# Antibody variants against a carbohydrate kinase PfkB domain-containing protein

Target sequence: MSQILHSDLPHFVAFGEALTDLIRIGPDRWRSGCGGSPWNVAVAMSSLGQLSAFGGAISRDPFGEEIWRSSQKAHLDMRFIQQLLRPPQLAVVREVDPTRYFFIGQDSADLHFHL

Starting Fv, with heavy (HC) and light (LC) chains each numbered sequentially: VH: QVQLQQSGPGLVKPSGTLSLTCAVSGAPLNDNVLLSWVRQSPGRGLEWIGGIFVNGNTYYSPSLKSRVTMSVDQPKNQFSLHLTSVTAADTAVYYCARHYRGNSYWGQGTLVTVSS VL: DIQLTQSPSSLSVSVGDRVTITCRASQAVYNALAWYQQKPGKAPKLLLYAASILQSGVPSRFSGSGSGTDFTLTISSLQPEDFATYYCQHYSYSVFFGGGTKVEIK

Folding the sequences together gives this model.
């Protein structure tokens, strides 16, 4: 809380999408993870010691909540994330080959970021 | 105390694949730890090769992206570099590093020579 | 790409001297800049990140300043173990290193 009263603005904001990777790991089993190139950049910059933020829109469901929690764990400035009542963007990896995937999430939250 | 120990062959034939592994002790590999490789040569100085997170997300140097693959073995607390189609220009000392919230710890270095 | 230019390229100094090394970025990197020390045959060792924040275990005689494009590493009173090559590194969008500054005994 004292950080907010003496807060510094982030020196880096990565604008764009965050998404959920859904990876099939067995016939009835899936693993999810946070992704999206702009989100990955923000997290990498934070790991290297930059005060960083992700600027984008995420859904208000378990997938969006996990992006929120992962952003907190990465120590991102959360003030540039918008939580919208829109579907998540899911990148579905049908096999272990990462070049074989498709998206689910018509009109997803990430498309409705408004600054 | 975080320590990184590198392993892998020091001699690779031209057009072959350079493969190195880095074992981390003293800290776990978790989602917000960036694991990286850097190389150093007399002609090029220090050069960032790329980084990887435990979830598989990568951050590769644009100039090397087409030849680089990285991976993480989270149960073994290890991560690896593969660089394909090597030439003499890839002869360098290769370092692994672990970055977390600005702090960085580096491996001991591995000289890799590309020679027939 | 953002180029880093270090100056001087080398420096002959005595124990106890105040040492100043500069790093200039061709475009703004704000505070996304680190300083490394490297001794012959050893890996680079992180001294500072975010322009001015010391890595744990780094002596307080090392300090960093600057933002944007112009950065400085200062050693307030050089010790015998400080003879080494020093590199700056930026990590704004991409990661690149400066050419290095060799600090050697006079």

All structures and binding effects here are computed, not measured, and reflect how a structure prediction model rates each interface.

## HC N32V and LC N31T

What happens when two asparagines become β-branched residues? HC Asn32 touches target Ala74 and hydrogen-bonds to target Ser47 and the Lys73 backbone, while LC Asn31 bonds to target His11 and Gln50. (Residues without HC or LC are the target's.)

The mutant is predicted to strengthen binding and becomes the parent, the best design so far. HC Val32 nestles among the helical residues Val43, Ser70, Lys73 and Ala74, and LC Thr31 keeps both bonds. Added nonpolar contact is a plausible reason, though the swaps come together.

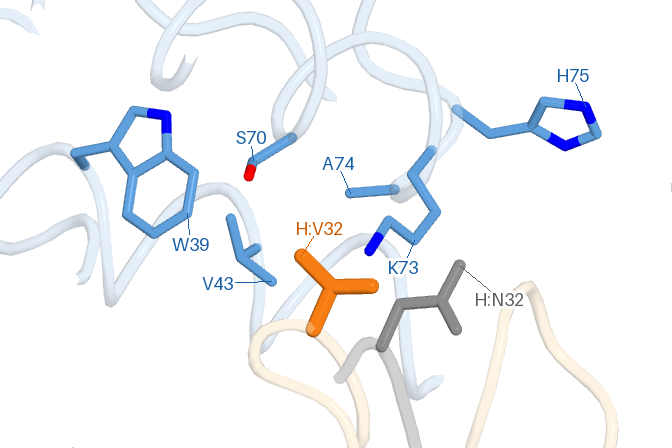
HC N32V beside Val43, Ser70, Lys73 and Ala74, with old side chains gray, new ones orange and target residues blue. The close-ups each come from a single predicted structure, whose polar contacts are dashed; the discussion ignores those that don't recur across predictions.

## HC D31L and N55Y

Can larger, less polar residues replace these two? HC Asp31 lies near Glu66, bonds to Ser70 and forms a salt bridge with Lys73. HC Asn55 bonds to Asn40 and the Cys34 backbone.

The mutant ranks far worse than the parent, and the model cannot place it reliably. Leucine cannot make aspartate's polar links, and tyrosine may be too bulky.

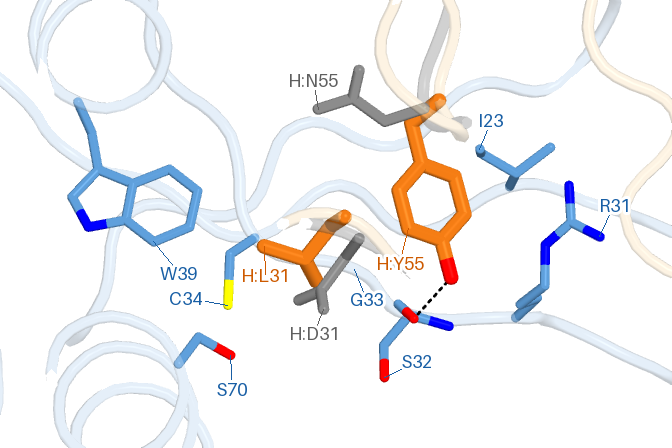
HC D31L and N55Y with Arg31, Cys34, Trp39 and Ser70.

## HC R101K and LC T31N

Are close chemical relatives interchangeable here? HC Arg101 bonds to the Lys73 backbone and leans on His75, while LC Thr31 bonds to His11 and Gln50.

The modelled interaction gets weaker. HC Lys101 bonds to His75 instead of Lys73, LC Asn31 keeps only the His11 bond, and HC Asp31 loses its salt bridge. Either swap could be disturbing this polar network.

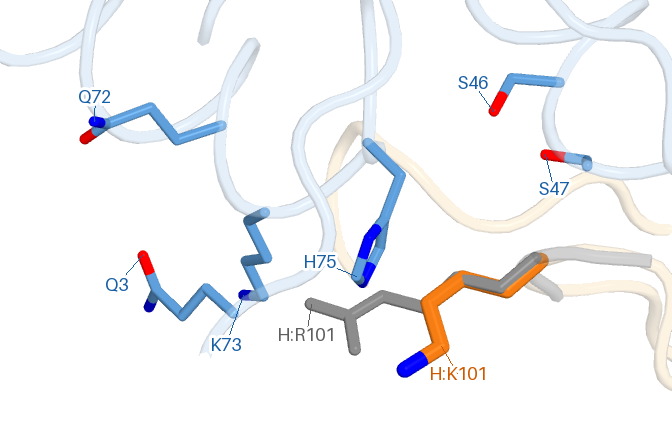
HC R101K near Lys73 and His75.

## HC V32N and LC I53T

What do two polar replacements do? HC Val32 contacts Val43, Ser70, Lys73 and Ala74, whereas LC Ile53 has no lasting partner.

This mutant scores below the parent. HC Asn32 regains its bond to the Lys73 backbone but packs only against that residue, and LC Thr53 makes no steady contact. The lost packing probably outweighs the bond.

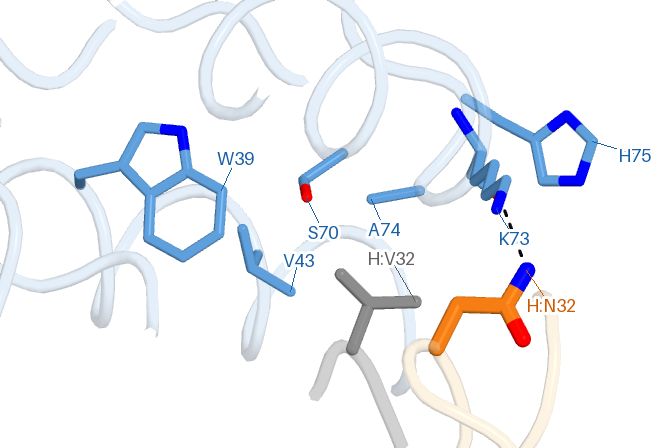
HC V32N facing Val43, Ser70, Lys73 and Ala74.

## HC V32N, HC R101G and LC I53N

And if a long side chain also goes? HC Val32 and HC Arg101 together cover the stretch from Lys73 to His75, while LC Ile53 remains free.

The swaps are predicted to destabilize the complex greatly, and no dependable pose emerges. Glycine removes arginine's contacts and may loosen CDR-H3, compounding the loss of valine.

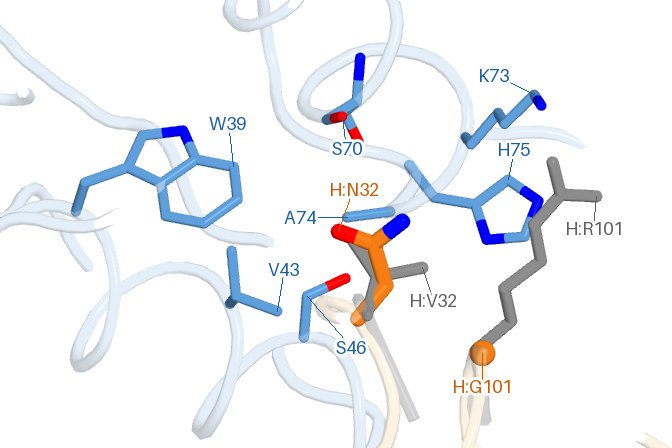
HC V32N and R101G around Lys73, Ala74 and His75.

## HC F53K, LC Y30F and LC Y91W

How does the interface respond to changing three aromatics? HC Phe53 rests on Val43 and Ala44, and LC Tyr30 grazes His11. LC Tyr91 bonds to the Leu48 backbone and touches Leu48, Gly49 and Gln50.

The mutant falls far below the parent, with its placement uncertain. A charge against nonpolar helix residues or an oversized tryptophan could be responsible.

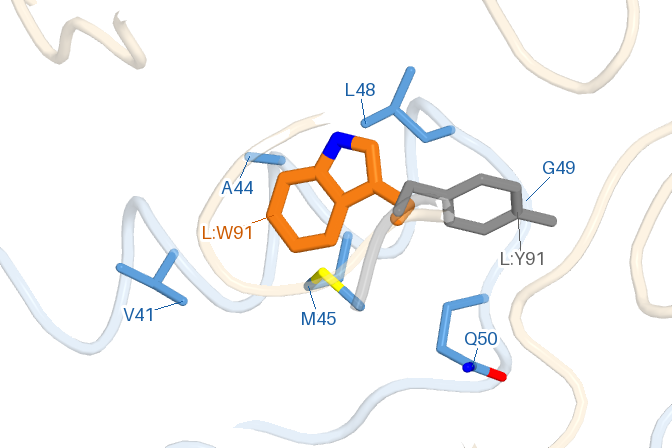
LC Y91W overlaid on the parent's pose, near Ala44, Met45, Leu48 and Gln50.

## LC I53V, S92F and Y93R

What if the CDR-L3 ring moves one position? LC Tyr93 touches Phe12, LC Ser92 brushes Met45, and LC Ile53 has no regular contact.

Binding is predicted to weaken. LC Phe92 takes over Phe12, LC Arg93 only skims Met45, and LC Val53 stays unengaged. These contacts do not clearly explain the decline.

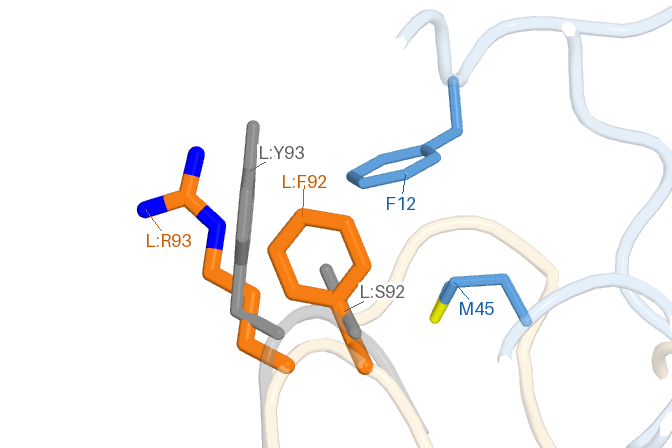
LC S92F and Y93R with Phe12 and Met45.

## HC L34F

Does a ring suit this CDR-H1 position? HC Leu34 touches only Leu48.

The swap is predicted to stabilize the complex, and the mutant becomes the parent. HC Phe34 spans Ala44 and Leu48, one helical turn apart. Covering more of this nonpolar face apparently outweighs HC Asp31's lost links to Ser70 and Lys73.

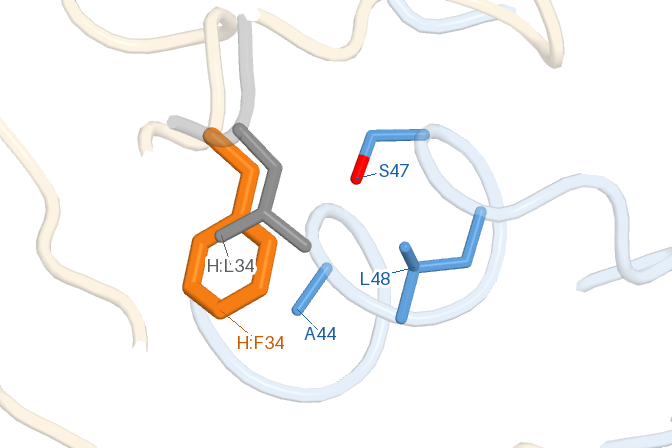
HC L34F beside Ala44, Ser47 and Leu48.

## LC Y49R and Y91F

What follows from replacing two tyrosines? Framework residue LC Tyr49 lies against Gly49. LC Tyr91 touches Leu48, Gly49 and Gln50, now bonding to the Gly49 backbone.

The modelled interaction gets stronger, so both swaps carry forward. LC Arg49 bonds to the Gly49 backbone, while LC Phe91 settles against Ala44, Met45 and Leu48. The pair seems to divide the work, with a hydrogen-bond donor at the loop and a nonpolar ring on the helix.

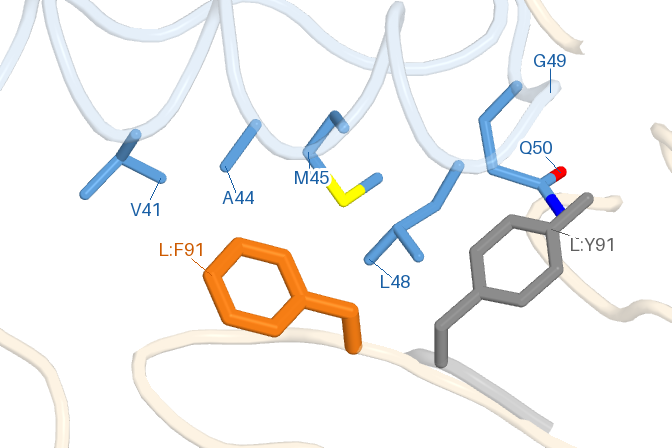
LC Y91F near Ala44, Met45, Leu48 and Gly49.

## HC F53V, Y59V and R101K

Will smaller side chains serve? HC Phe53 covers Asn40, Val43 and Ala44, and HC Tyr59 meets Val41. HC Arg101 contacts and bonds to both Lys73 and His75.

The mutant ranks much worse and yields no trustworthy pose. The valines may be too short to reach the helix, and lysine offers fewer hydrogen-bond donors than arginine.

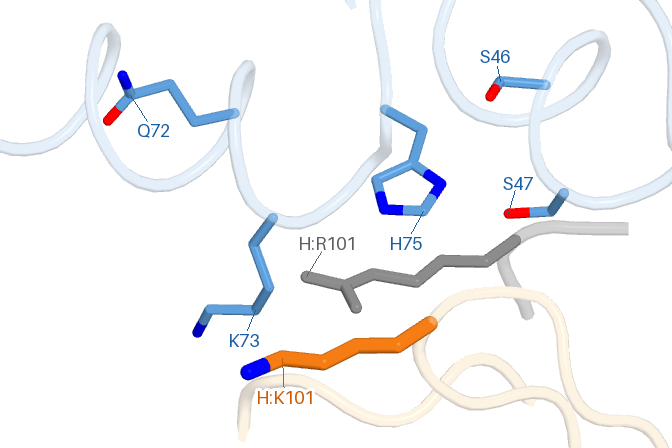
HC R101K superimposed on the parent's pose, near Lys73 and His75.

## HC F53S, HC Y59R and LC T31K

How do polar residues fare along the helix? HC Phe53 and HC Tyr59 cover Asn40, Val41, Val43 and Ala44, and LC Thr31 bonds to His11.

The mutant scores below the parent. HC Ser53 loses steady contact, HC Arg59 hardly reaches Val41, and LC Lys31 touches His11 without bonding. LC backbone bonds to Gln50 also disappear. Uncovering the helix is one likely cost.

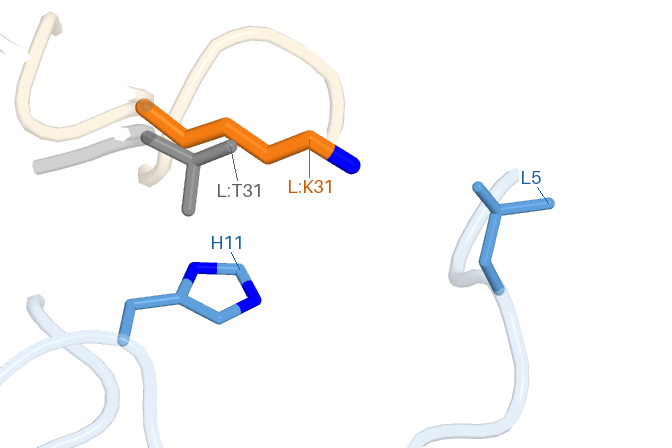
LC T31K with Leu5 and His11.

## HC F34D, HC G102A and LC Y30N

What do a charge, a methyl group and an amide bring? HC Phe34 covers Ala44 and Leu48, HC Gly102 makes backbone-to-backbone bonds with Ser46 and Ser47, and LC Tyr30 now rests against His11.

Predicted binding weakens sharply. HC Asp34 trades its packing for a bond to Ser47, HC Ala102 loses the Ser46 bond, and LC Asn30 scarcely meets His11. A carboxylate probably suits the nonpolar patch poorly, and the methyl may hinder close backbone approach.

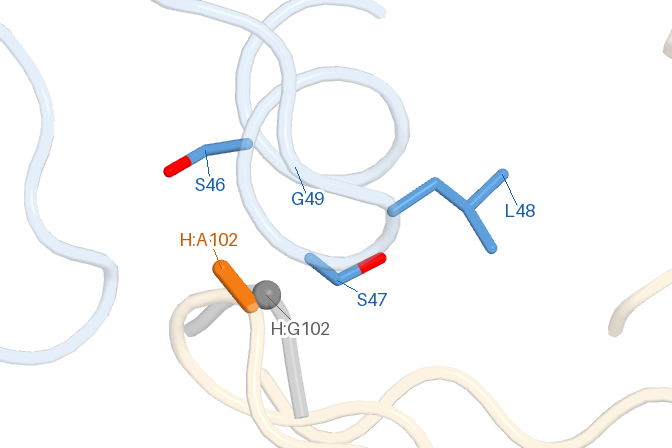
HC G102A beside Ser46, Ser47 and Leu48.

## HC N57Q, HC Y100I and LC L33F

What comes of reshaping three different loops? HC Asn57 touches Asn40, HC Tyr100 touches Lys73, and LC Leu33 bonds to Gln50 through its own backbone.

The mutant ranks better and takes over as parent. HC Gln57 and LC Phe33 keep the old contacts, while HC Ile100 only brushes Ser47. HC Asp31 exchanges its salt bridge for contacts with Cys34, and HC Asn55 gains a bond to Asp21. The benefit may be indirect, and no single swap can be credited.

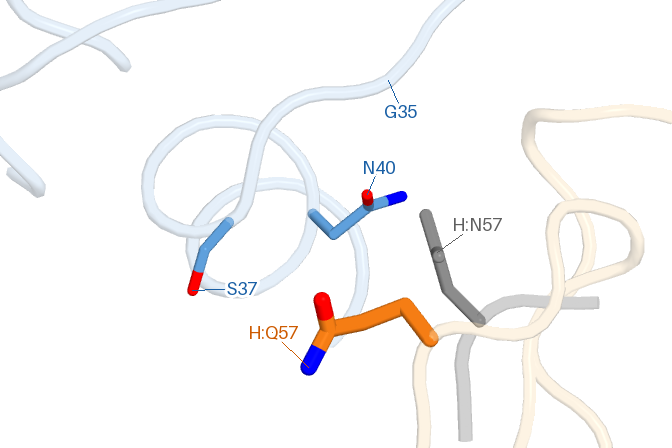
HC N57Q near Gly35, Ser37 and Asn40.

## HC V32I, HC F34W and LC T31I

Is there room for more hydrophobic bulk? HC Val32 contacts Ser70, Lys73 and Ala74, HC Phe34 covers Ala44 and Leu48, and LC Thr31 bonds to His11.

The swaps are predicted to destabilize the complex. HC Ile32 additionally reaches Trp39, but HC Trp34 finds no new partner. LC Ile31 adds Phe12 and forfeits the His11 bond, and HC Tyr59 loses its bond to the Val41 backbone. Crowding or the missing bonds may offset the extra contacts.

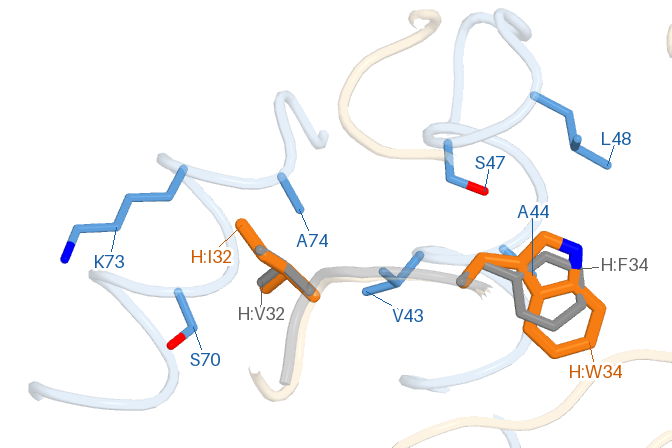
HC V32I and F34W with Ala44, Leu48, Ser70, Lys73 and Ala74.

## HC V32N

What does this swap do alone? HC Val32 sits against Ser70, Lys73 and Ala74.

The mutant scores far below the parent. HC Asn32 bonds to Ser47 through its backbone but packs only against Ala74, and HC Asp31 loses Cys34. This isolates valine's advantage over asparagine, probably a better nonpolar fit to the helix.

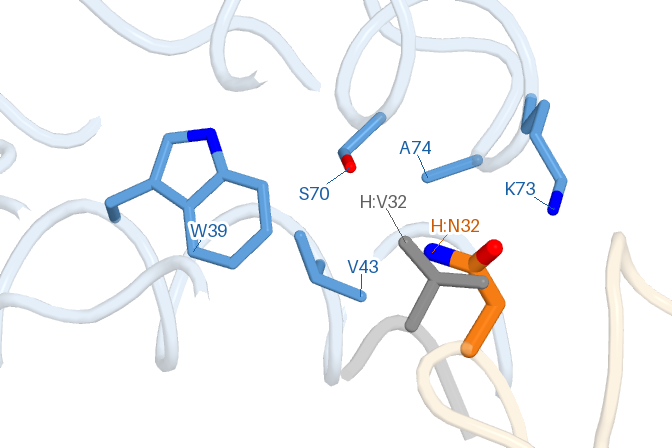
HC V32N opposite Ser70, Lys73 and Ala74.

## HC N55D and LC R49K

Do similar shapes make similar contacts? HC Asn55 bonds to Asp21 and Asn40, and LC Arg49 bonds to the Gly49 backbone.

The modelled interaction gets much weaker. HC Asp55 keeps Asn40 but puts a negative charge beside Asp21, and LC Lys49 touches Gly49 without bonding. Repulsion and lost bonds may both contribute.

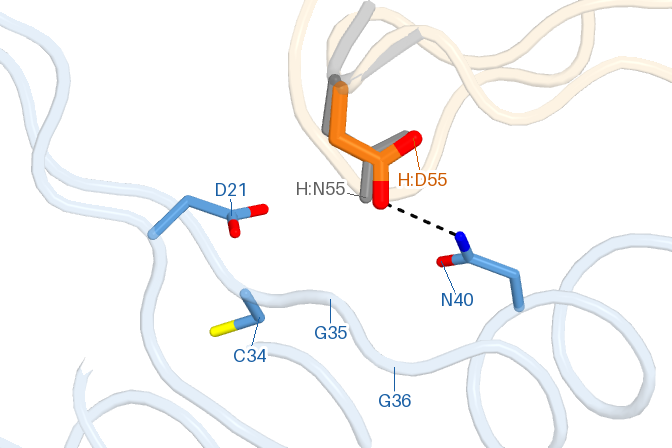
HC N55D near Asp21, Cys34 and Asn40.

## What the target wants

The best design combines HC N32V, L34F, N57Q and Y100I with LC N31T, L33F, Y49R and Y91F. It ranks far better than the start, with a confidently predicted interface.

Final sequence: VH: QVQLQQSGPGLVKPSGTLSLTCAVSGAPLNDVVFLSWVRQSPGRGLEWIGGIFVNGQTYYSPSLKSRVTMSVDQPKNQFSLHLTSVTAADTAVYYCARHIRGNSYWGQGTLVTVSS VL: DIQLTQSPSSLSVSVGDRVTITCRASQAVYTAFAWYQQKPGKAPKLLLRAASILQSGVPSRFSGSGSGTDFTLTISSLQPEDFATYYCQHFSYSVFFGGGTKVEIK

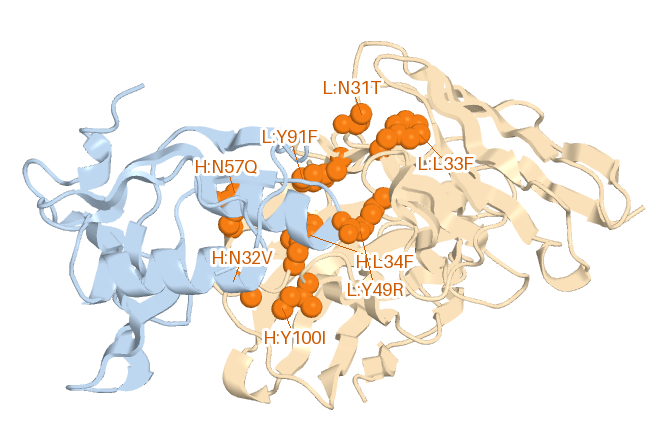
The whole final complex, with the target pale blue, the binder pale orange and the changed side chains as orange spheres.

The predictions favor nonpolar cover for the helix from Asn40 to Leu48, supplied by phenylalanines at HC 34, HC 53 and LC 91 and tyrosine at HC 59. They also favor a compact valine at HC 32, facing Ser70, Lys73 and Ala74. Only HC Phe34 and HC Val32 are supported by single swaps.

Around this core, they favor hydrogen-bonding partners: HC Asp31 for Cys34 and Ser70, neutral HC Asn55 for Asp21 and Asn40, and LC Thr31 for His11. Arginines at HC 101 and LC 49 reach the target's backbone, and HC Gly102 pairs with Ser46 and Ser47.

The predictions disfavor asparagine at HC 32. With less certainty, since the swaps come in groups, they disfavor small or charged residues on the nonpolar helix face, tryptophan at HC 34 or LC 91, an acid beside Asp21, and lysine in place of either arginine.